The target is a lipid/polyisoprenoid-binding YceI-like domain-containing protein.

Target sequence: MPTFSTKECAWAHVSVTLLGRTIVGLRGFEFKKTVEKEHLYAAGDLPIDIQSGQQKFEGNLKLLKFEVDMLNDAAASANYTDILEVPHDLIVITCDYKKRDTDPTRTITVSGVAFNELTLTMEQNAKMTEVTLPFLAMNIEYSN

Starting minibinder sequence: SDEAVYEAIAGMSLEEKQALFESQFLEMFEEDTAGIKDEEEVQRMYEEMMAMVRESFKDLAQNEELLNIFLSYMYIYLRQ

Here is the predicted structure of the unmutated complex.
């Protein structure tokens, strides 16, 4: 189960910033945040605390093929082979959303994004085909 | 230059930006469907695409900076 998905929003607006270029994503995204938790014990059978360990941020970005082309073009302009080679420090995903139409707009910022898989189906008429890009991230911030 | 394209687009009216936005998608749609012979399927695809395009423009127009960026990059992409 994802922590957040644009599928559950009345309205969502996703963009990817890569190497100073911003590409608007028209399809959506989702991410999952997990945090390791462990009980801390001392003398006795019951825990005295719950401690937090490592955090993990991962998700999927859904783009149209032409949007993936734009990201790869941005990467190529900086002499990277494709978006998978771009260092994570250079990629941010921004999402503005309303869960319900009557809600205030909220913003999610996903920073330090690394795309780790790119699968393309090559067809003559493929610019508007949906592509899913799984990703890892260094941080997720919520603002509002 | 990329900056010159951006500035030209930023100076357009919202109506002109919507027309450009729709025309960019229509160009891609025509390329993507050129090999499809079933006219009813193409019409259905067109209606679905235009519904998505109009909703996307409405949402993107709420942030004119992002709208200008989108139109500018699409303009450059389609001319490659």
């Amino acid at each position: 189960m994802p922590t957040f998905s644009t599928k559950e929003c009345a309205w969502a607006h996703v963009s990817v910033t890569l190497l100073g270029r911003t590409i608007v994503g028209l399809r959506g995204f989702e991410f999952k945040k997990t945090v390791e938790k462990e009980h801390l014990y001392a003398a006795g059978d019951l825990p005295i605390d719950i401690q937090s360990g490592q955090q993990k941020f991962e998700g999927n970005l859904k783009l149209l093929k032409f949007e993936v082309d734009m990201l790869n073009d941005a990467a190529a302009s900086a002499n990277y082979t494709d978006i998978l080679e771009v260092p994570h420090d250079l990629i941010v995903i921004t999402c503005d959303y309303k869960k319900r139409d009557t809600d205030p707009t909220r913003t999610i910022t996903v920073s330090g994004v690394a795309f780790n898989e790119l699968t393309l189906t090559m067809e003559q008429n493929a610019k508007m085909t949906e592509v899913t890009l799984p990703f890892l991230a260094m941080n997720i911030e919520y603002s509002n | 230059s990329d900056e010159a394209v951006y500035e030209a687009i930023a100076g357009m009216s919202l109506e002109e930006k919507q027309a450009l936005f729709e025309s960019q998608f229509l160009e891609m749609f025509e390329e993507d469907t050129a090999g499809i012979k079933d006219e009813e399927e193409v019409q259905r695809m067109y209606e679905e695409m235009m519904a998505m395009v109009r909703e996307s423009f409405k949402d993107l127009a709420q942030n004119e900076e992002l709208l200008n960026i989108f139109l500018s990059y699409m303009y450059i992409y389609l001319r490659q």

Every structure and binding effect described here is a computed prediction, not a measurement.

## Step 1: Position 25

With the starting design as the baseline, swapping F to M at position 25 raises predicted affinity. In the binder's second helix, F25 lies against target L26, F66 and M128; methionine gives up L26 and keeps the others. A flexible nonpolar chain may settle into this patch more easily than a rigid ring. This variant becomes the current lead.

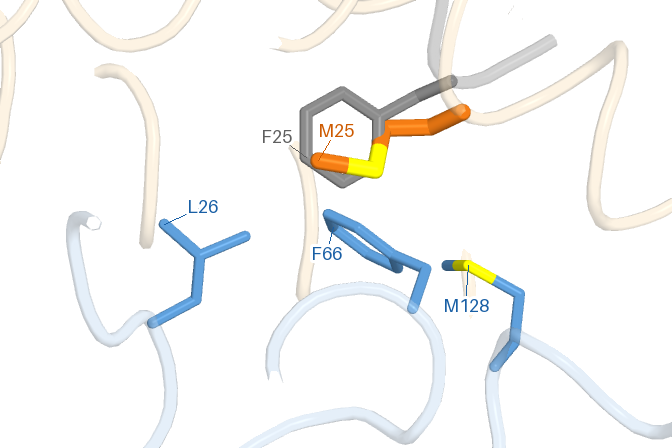
F to M at position 25, with the old side chain gray, the new one orange, and target L26, F66 and M128 blue. In every panel, a dashed line is a polar contact in that particular model; only those that persist from model to model count as bonds in the text.

## Step 2: Position 25

Following M to H at position 25, the binder is expected to bind far less tightly. Histidine still meets target M128 but loses F66. Its polar ring probably suits these greasy neighbors poorly, and M25 stays.

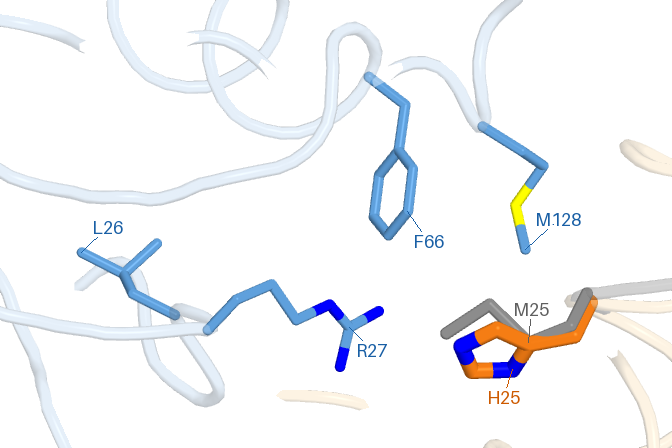
M to H at position 25, beside target L26, R27, F66 and M128.

## Step 3: Positions 29 and 32

The mutant with F to Q at position 29 and D to P at position 32 looks like a large setback in predicted binding. In the current lead's second helix, F29 only grazes target M128, while D32 hydrogen-bonds to the loop backbone at target K127 and M128. The mutant cannot be placed reliably, so its contacts are unknown. Proline lacks the carboxylate and may distort the helix, though Q29 could also contribute. Neither swap is kept.

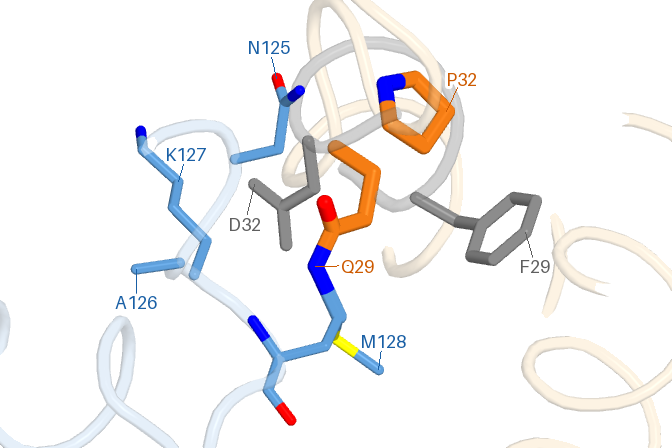
F to Q at position 29 and D to P at position 32, near target N125 through M128.

## Step 4: Positions 52 and 70

Once M to F at position 52 and F to Y at position 70 are made, the modelled interaction is strengthened. In the third helix, binder M52 only brushes the target, whereas F52 rests against target L26, R27 and L64. In the fourth, Y70 keeps the ring contacts with target V24, L26 and F66 and adds a hydrogen bond to E67. Binder S56 also reaches target L26, while binder L60, N63 and M74 lose some contact.

Fuller packing and the new hydroxyl are both plausible causes. The swaps enter the current lead together.

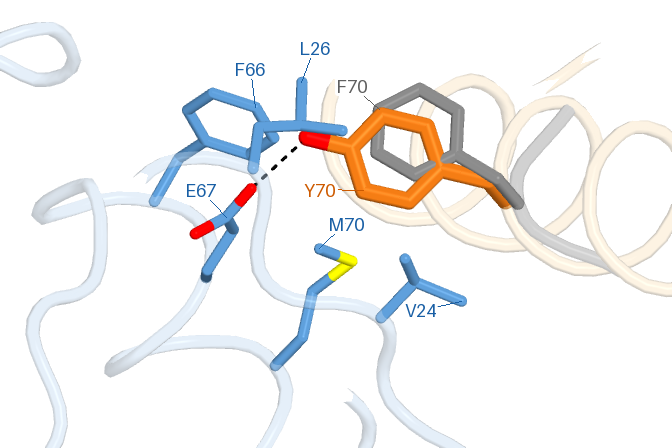
F to Y at position 70, among target V24, L26, F66, E67 and M70.

## Step 5: Positions 32 and 70

The variant with D to Y at position 32 and Y to L at position 70 is predicted to bind far worse. Y32 touches target A126 and M128 but lacks aspartate's backbone hydrogen bonds. L70 retains only target V24, losing L26, F66 and E67, and binder F52 and S56 also shed contacts. Loosening separate parts of the interface at once may explain the size of the drop. Both swaps are discarded.

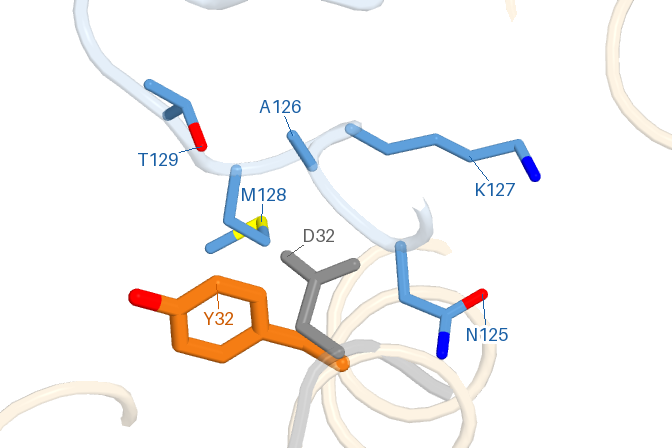
D to Y at position 32, beside target N125 through T129.

## Step 6: Position 28

Against the current lead, M to L at position 28 keeps predicted affinity near baseline. Either side chain reaches from the second helix to target F66, K127 and M128, suggesting that similar nonpolar bulk is enough. M28 is retained.

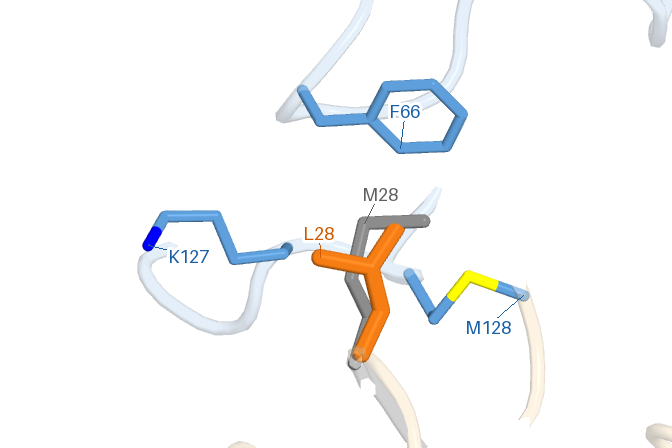
M to L at position 28, with target F66, K127 and M128.

## Step 7: Position 62

Following Q to M at position 62, the binder is expected to bind about as tightly as the current lead. In the third helix, Q62 both leans on target W11 and hydrogen-bonds to it; methionine keeps only the packing. The bond may be worth little, or nonpolar contact may compensate. Q62 stays.

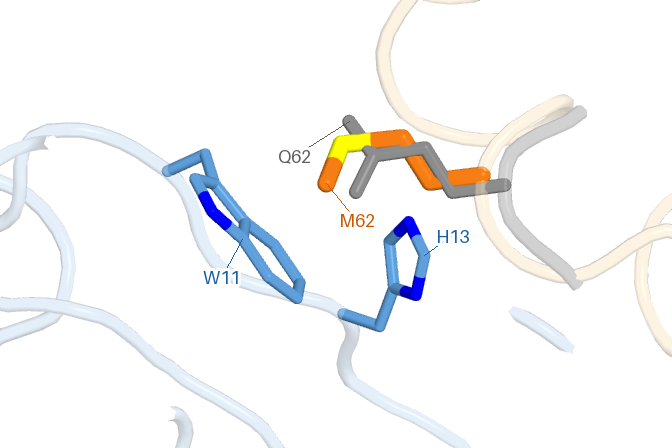
Q to M at position 62, near target W11 and H13.

## Step 8: Positions 70 and 73

Pairing Y to L at position 70 with Y to F at position 73 looks like a wash in the predictions. L70 holds target V24 and L26 but loses F66 and the bond to E67. A turn along the fourth helix, F73 meets target I23 and M70 just as tyrosine does. The E67 bond thus seems dispensable in this setting, although F73 could be masking a cost. The current lead is unchanged.

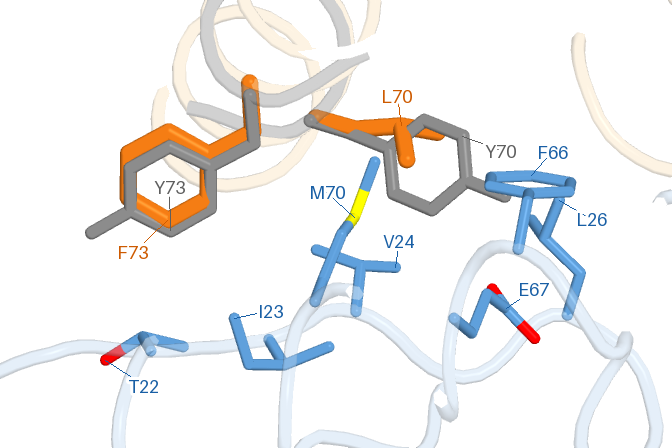
Y to L at position 70 and Y to F at position 73, with target I23, V24, L26, F66, E67 and M70.

## Step 9: Position 69

Once I to D at position 69 is made, the computed interaction is essentially preserved. Both residues merely skim target T22 from the fourth helix, and binder L60 gains contact with target V24. The new charge probably remains in water, where it costs little. The swap is not carried forward.

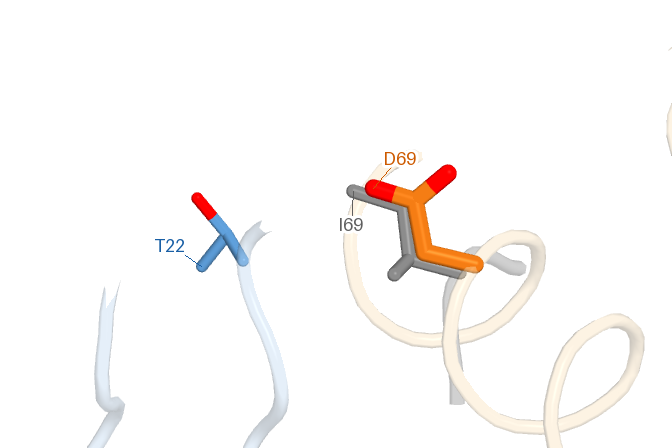
I to D at position 69, next to target T22.

## Step 10: Position 73

The variant with Y to Q at position 73 is predicted to bind about as well as the current lead. Glutamine keeps target M70, trades I23 for V24 and hydrogen-bonds to the V24 backbone. Elsewhere, binder L60 gains target L26, while binder M25 and L66 lose target F66 and V24, respectively. Gains and losses may cancel, and the swap is set aside.

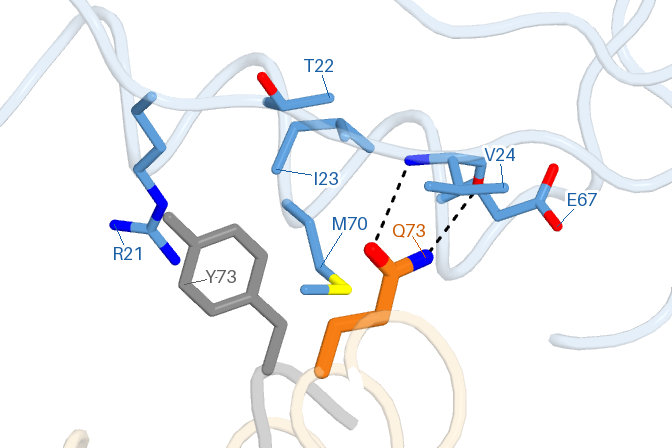
Y to Q at position 73, among target R21 through V24, E67 and M70.

## Step 11: Positions 21 and 80

Relative to the current lead, F to E at position 21 with Q to F at position 80 sharply lowers predicted affinity. Binder F21, in the second helix, touches target L26, and the terminal Q80 hydrogen-bonds to target D73. Neither replacement holds a lasting contact. A charge near a nonpolar patch, disturbed binder packing or the lost bond could each contribute. Both swaps are dropped.

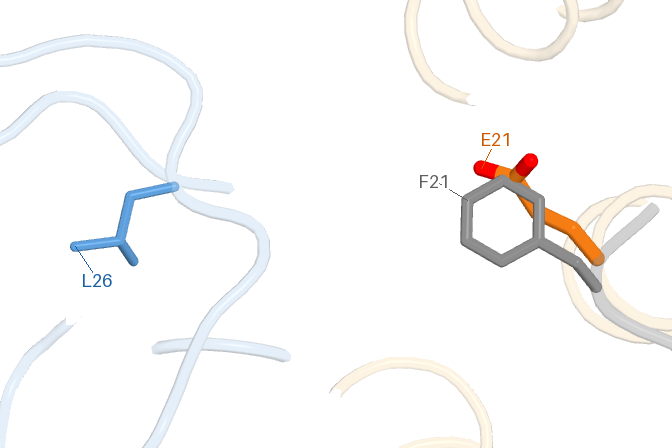
F to E at position 21, near target L26.

## Step 12: Position 73

Following Y to N at position 73, the binder is expected to bind more tightly. Asparagine gives up target I23, keeps M70 and hydrogen-bonds to the backbone of T22, while binder L66 loses target V24. Glutamine also bonds to this strand without a net gain, so the benefit may lie in the shorter side chain's particular geometry. N73 joins the current lead.

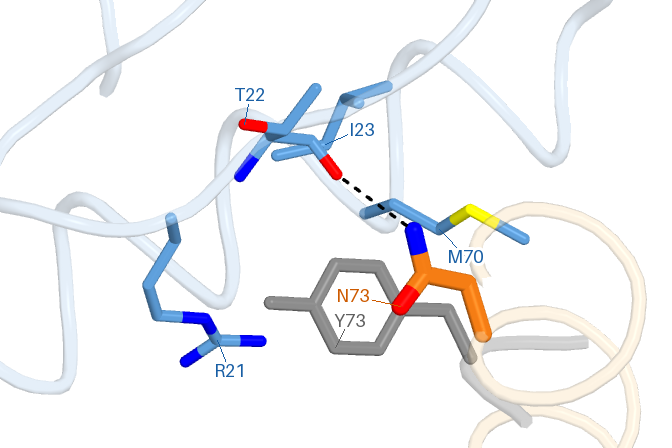
Y to N at position 73, with target R21, T22, I23 and M70.

## Step 13: Position 59

In predicted binding, the mutant with D to N at position 59 looks much like the current lead. This third-helix residue hydrogen-bonds to target H13 through its own backbone before and after the swap, which is probably why removing the charge matters little. D59 stays.

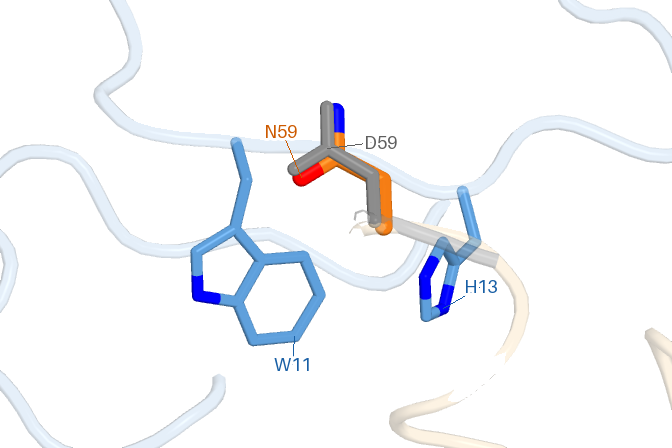
D to N at position 59, beside target W11 and H13.

## Step 14: Position 59

Once D to T at position 59 is made, the modelled interaction is again preserved. The backbone bond to target H13 survives a branched side chain, and contact gained between binder F21 and target L26 brings no clear benefit. The current lead keeps D59.

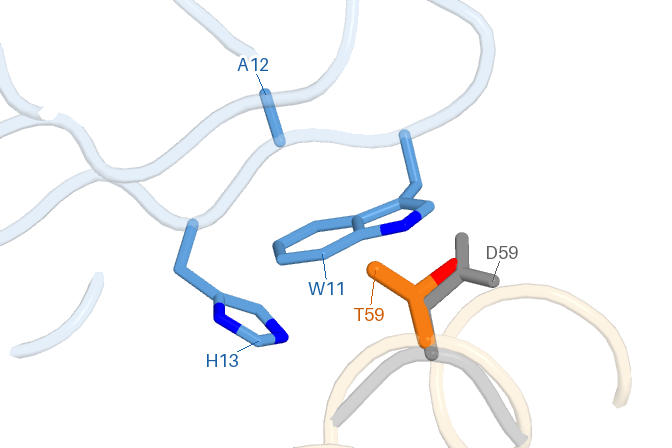
D to T at position 59, beside target W11, A12 and H13.

## Step 15: Positions 25 and 28

The variant with M to F at position 25 and M to L at position 28 is predicted to bind about equally well. F25 adds target L26 and L64 to F66 and M128, L28 keeps methionine's partners, and binder I69 reaches target V24. Phenylalanine trails methionine in step 1, so the preference at position 25 may depend on its neighbors, now including L28 and F52. Both methionines remain.

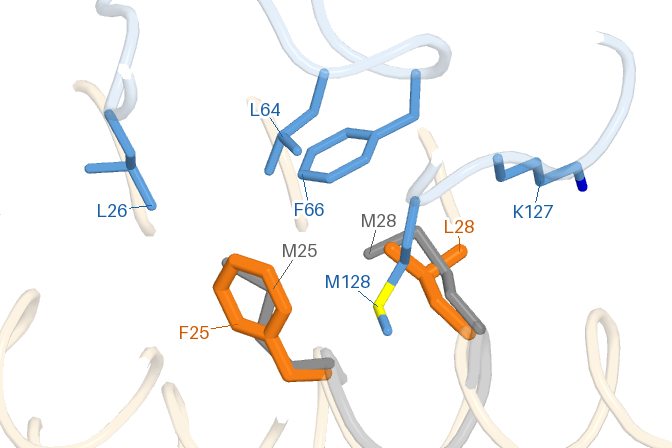
M to F at position 25 and M to L at position 28, with target L26, L64, F66, K127 and M128.

## Step 16: Position 30

With the current lead as the baseline, E to V at position 30 leaves computed affinity about level. Neither residue makes sustained contact with the target from this spot on the second helix, which likely explains the indifference. E30 is kept.

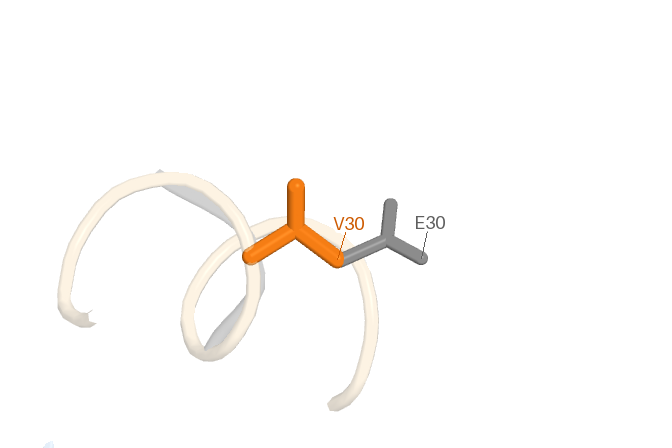
E to V at position 30, with no target residue close enough to show.

## Step 17: Position 29

Following F to Y at position 29, binding is expected to be about as tight as before. Either ring only grazes target M128, and the added hydroxyl finds no partner on the target. F29 stays.

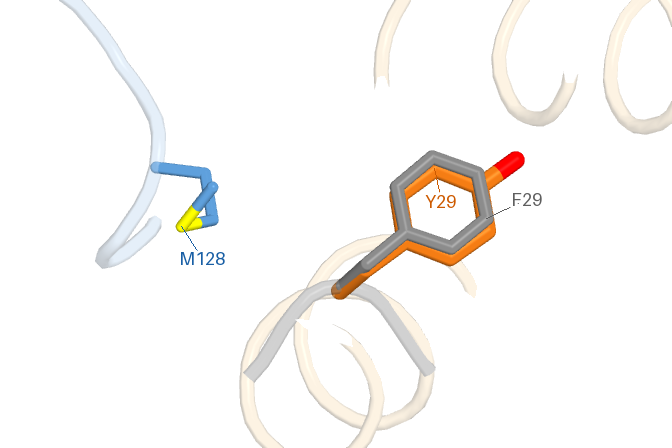
F to Y at position 29, near target M128.

## Step 18: Position 66

The mutant with L to S at position 66 looks like an even trade in the predictions. In the fourth helix, serine keeps leucine's contact with target H13 and adds a hydrogen bond to it. Target W11 bonds to the backbone of binder D59 instead of to Q62, binder F21 gains target L26, and binder I69 loses target T22. These shifts appear to balance, and L66 is retained.

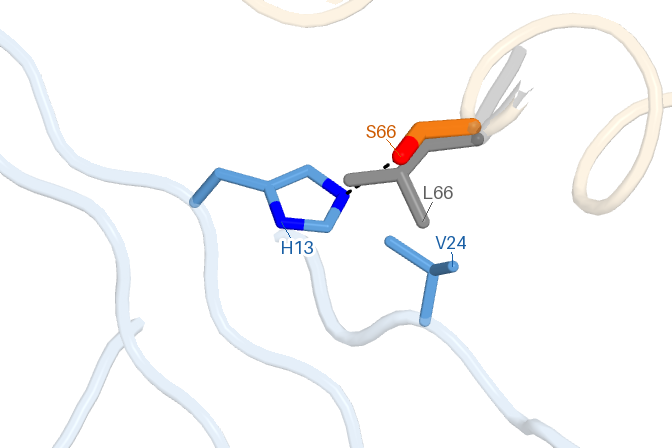
L to S at position 66, with target H13 and V24.

## Step 19: Position 32

Once D to Y at position 32 is made on its own, the predicted interaction is undermined. Tyrosine touches only target A126 and forfeits the backbone hydrogen bonds at K127 and M128. A compact carboxylate probably fits the loop's amide groups as a bulky ring cannot. The drop is smaller than in step 5, hinting that L70 adds to the damage there, although the backgrounds differ. D32 stays.

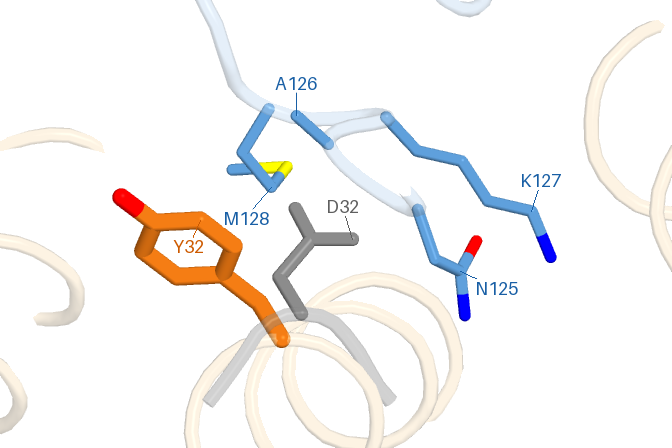
D to Y at position 32, beside target N125, A126, K127 and M128.

## The final design and what the target favors

The best design overall comes from step 12 and is predicted to bind far better than the start. It carries F to M at position 25, M to F at position 52, F to Y at position 70 and Y to N at position 73.

Final sequence: SDEAVYEAIAGMSLEEKQALFESQMLEMFEEDTAGIKDEEEVQRMYEEMMAFVRESFKDLAQNEELLNIYLSNMYIYLRQ

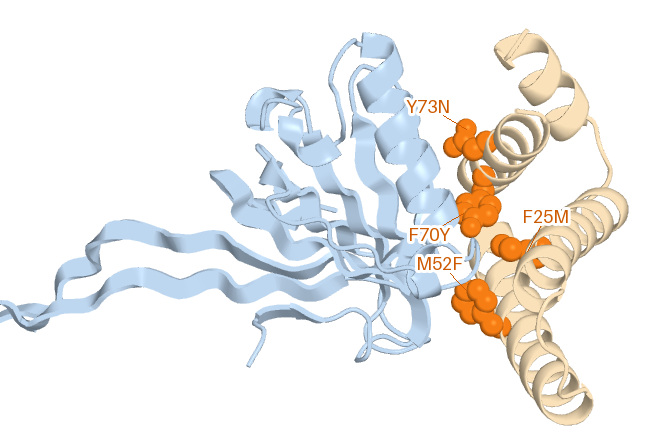
The final complex, with the target pale blue, the binder pale orange and the side chains that differ from the start as orange spheres.

The predictions favor a nonpolar center over target V24, L26, L64, F66 and M128, supplied by binder M25, M28, F52, Y70 and M74. Position 25 suits methionine, or phenylalanine in some surroundings, and position 28 accepts methionine or leucine. F52 and Y70 are favored as a pair.

Around that center, they favor short polar side chains that reach the target's backbone: binder D32 at the K127 and M128 loop, and binder N73 at T22. The model also shows a salt bridge from binder E31 to target K127, and hydrogen bonds from binder Y77 and Q80 to target D69 and D73, though none is tested alone. Binder positions 30, 59, 62, 66 and 69 tolerate the swaps tried, as position 29 does tyrosine, without gain.

The predictions argue against histidine at position 25, tyrosine at position 32, and the pairings of Q29 with P32 and E21 with F80. They favor keeping the central patch nonpolar and the backbone hydrogen bonds at its edges intact.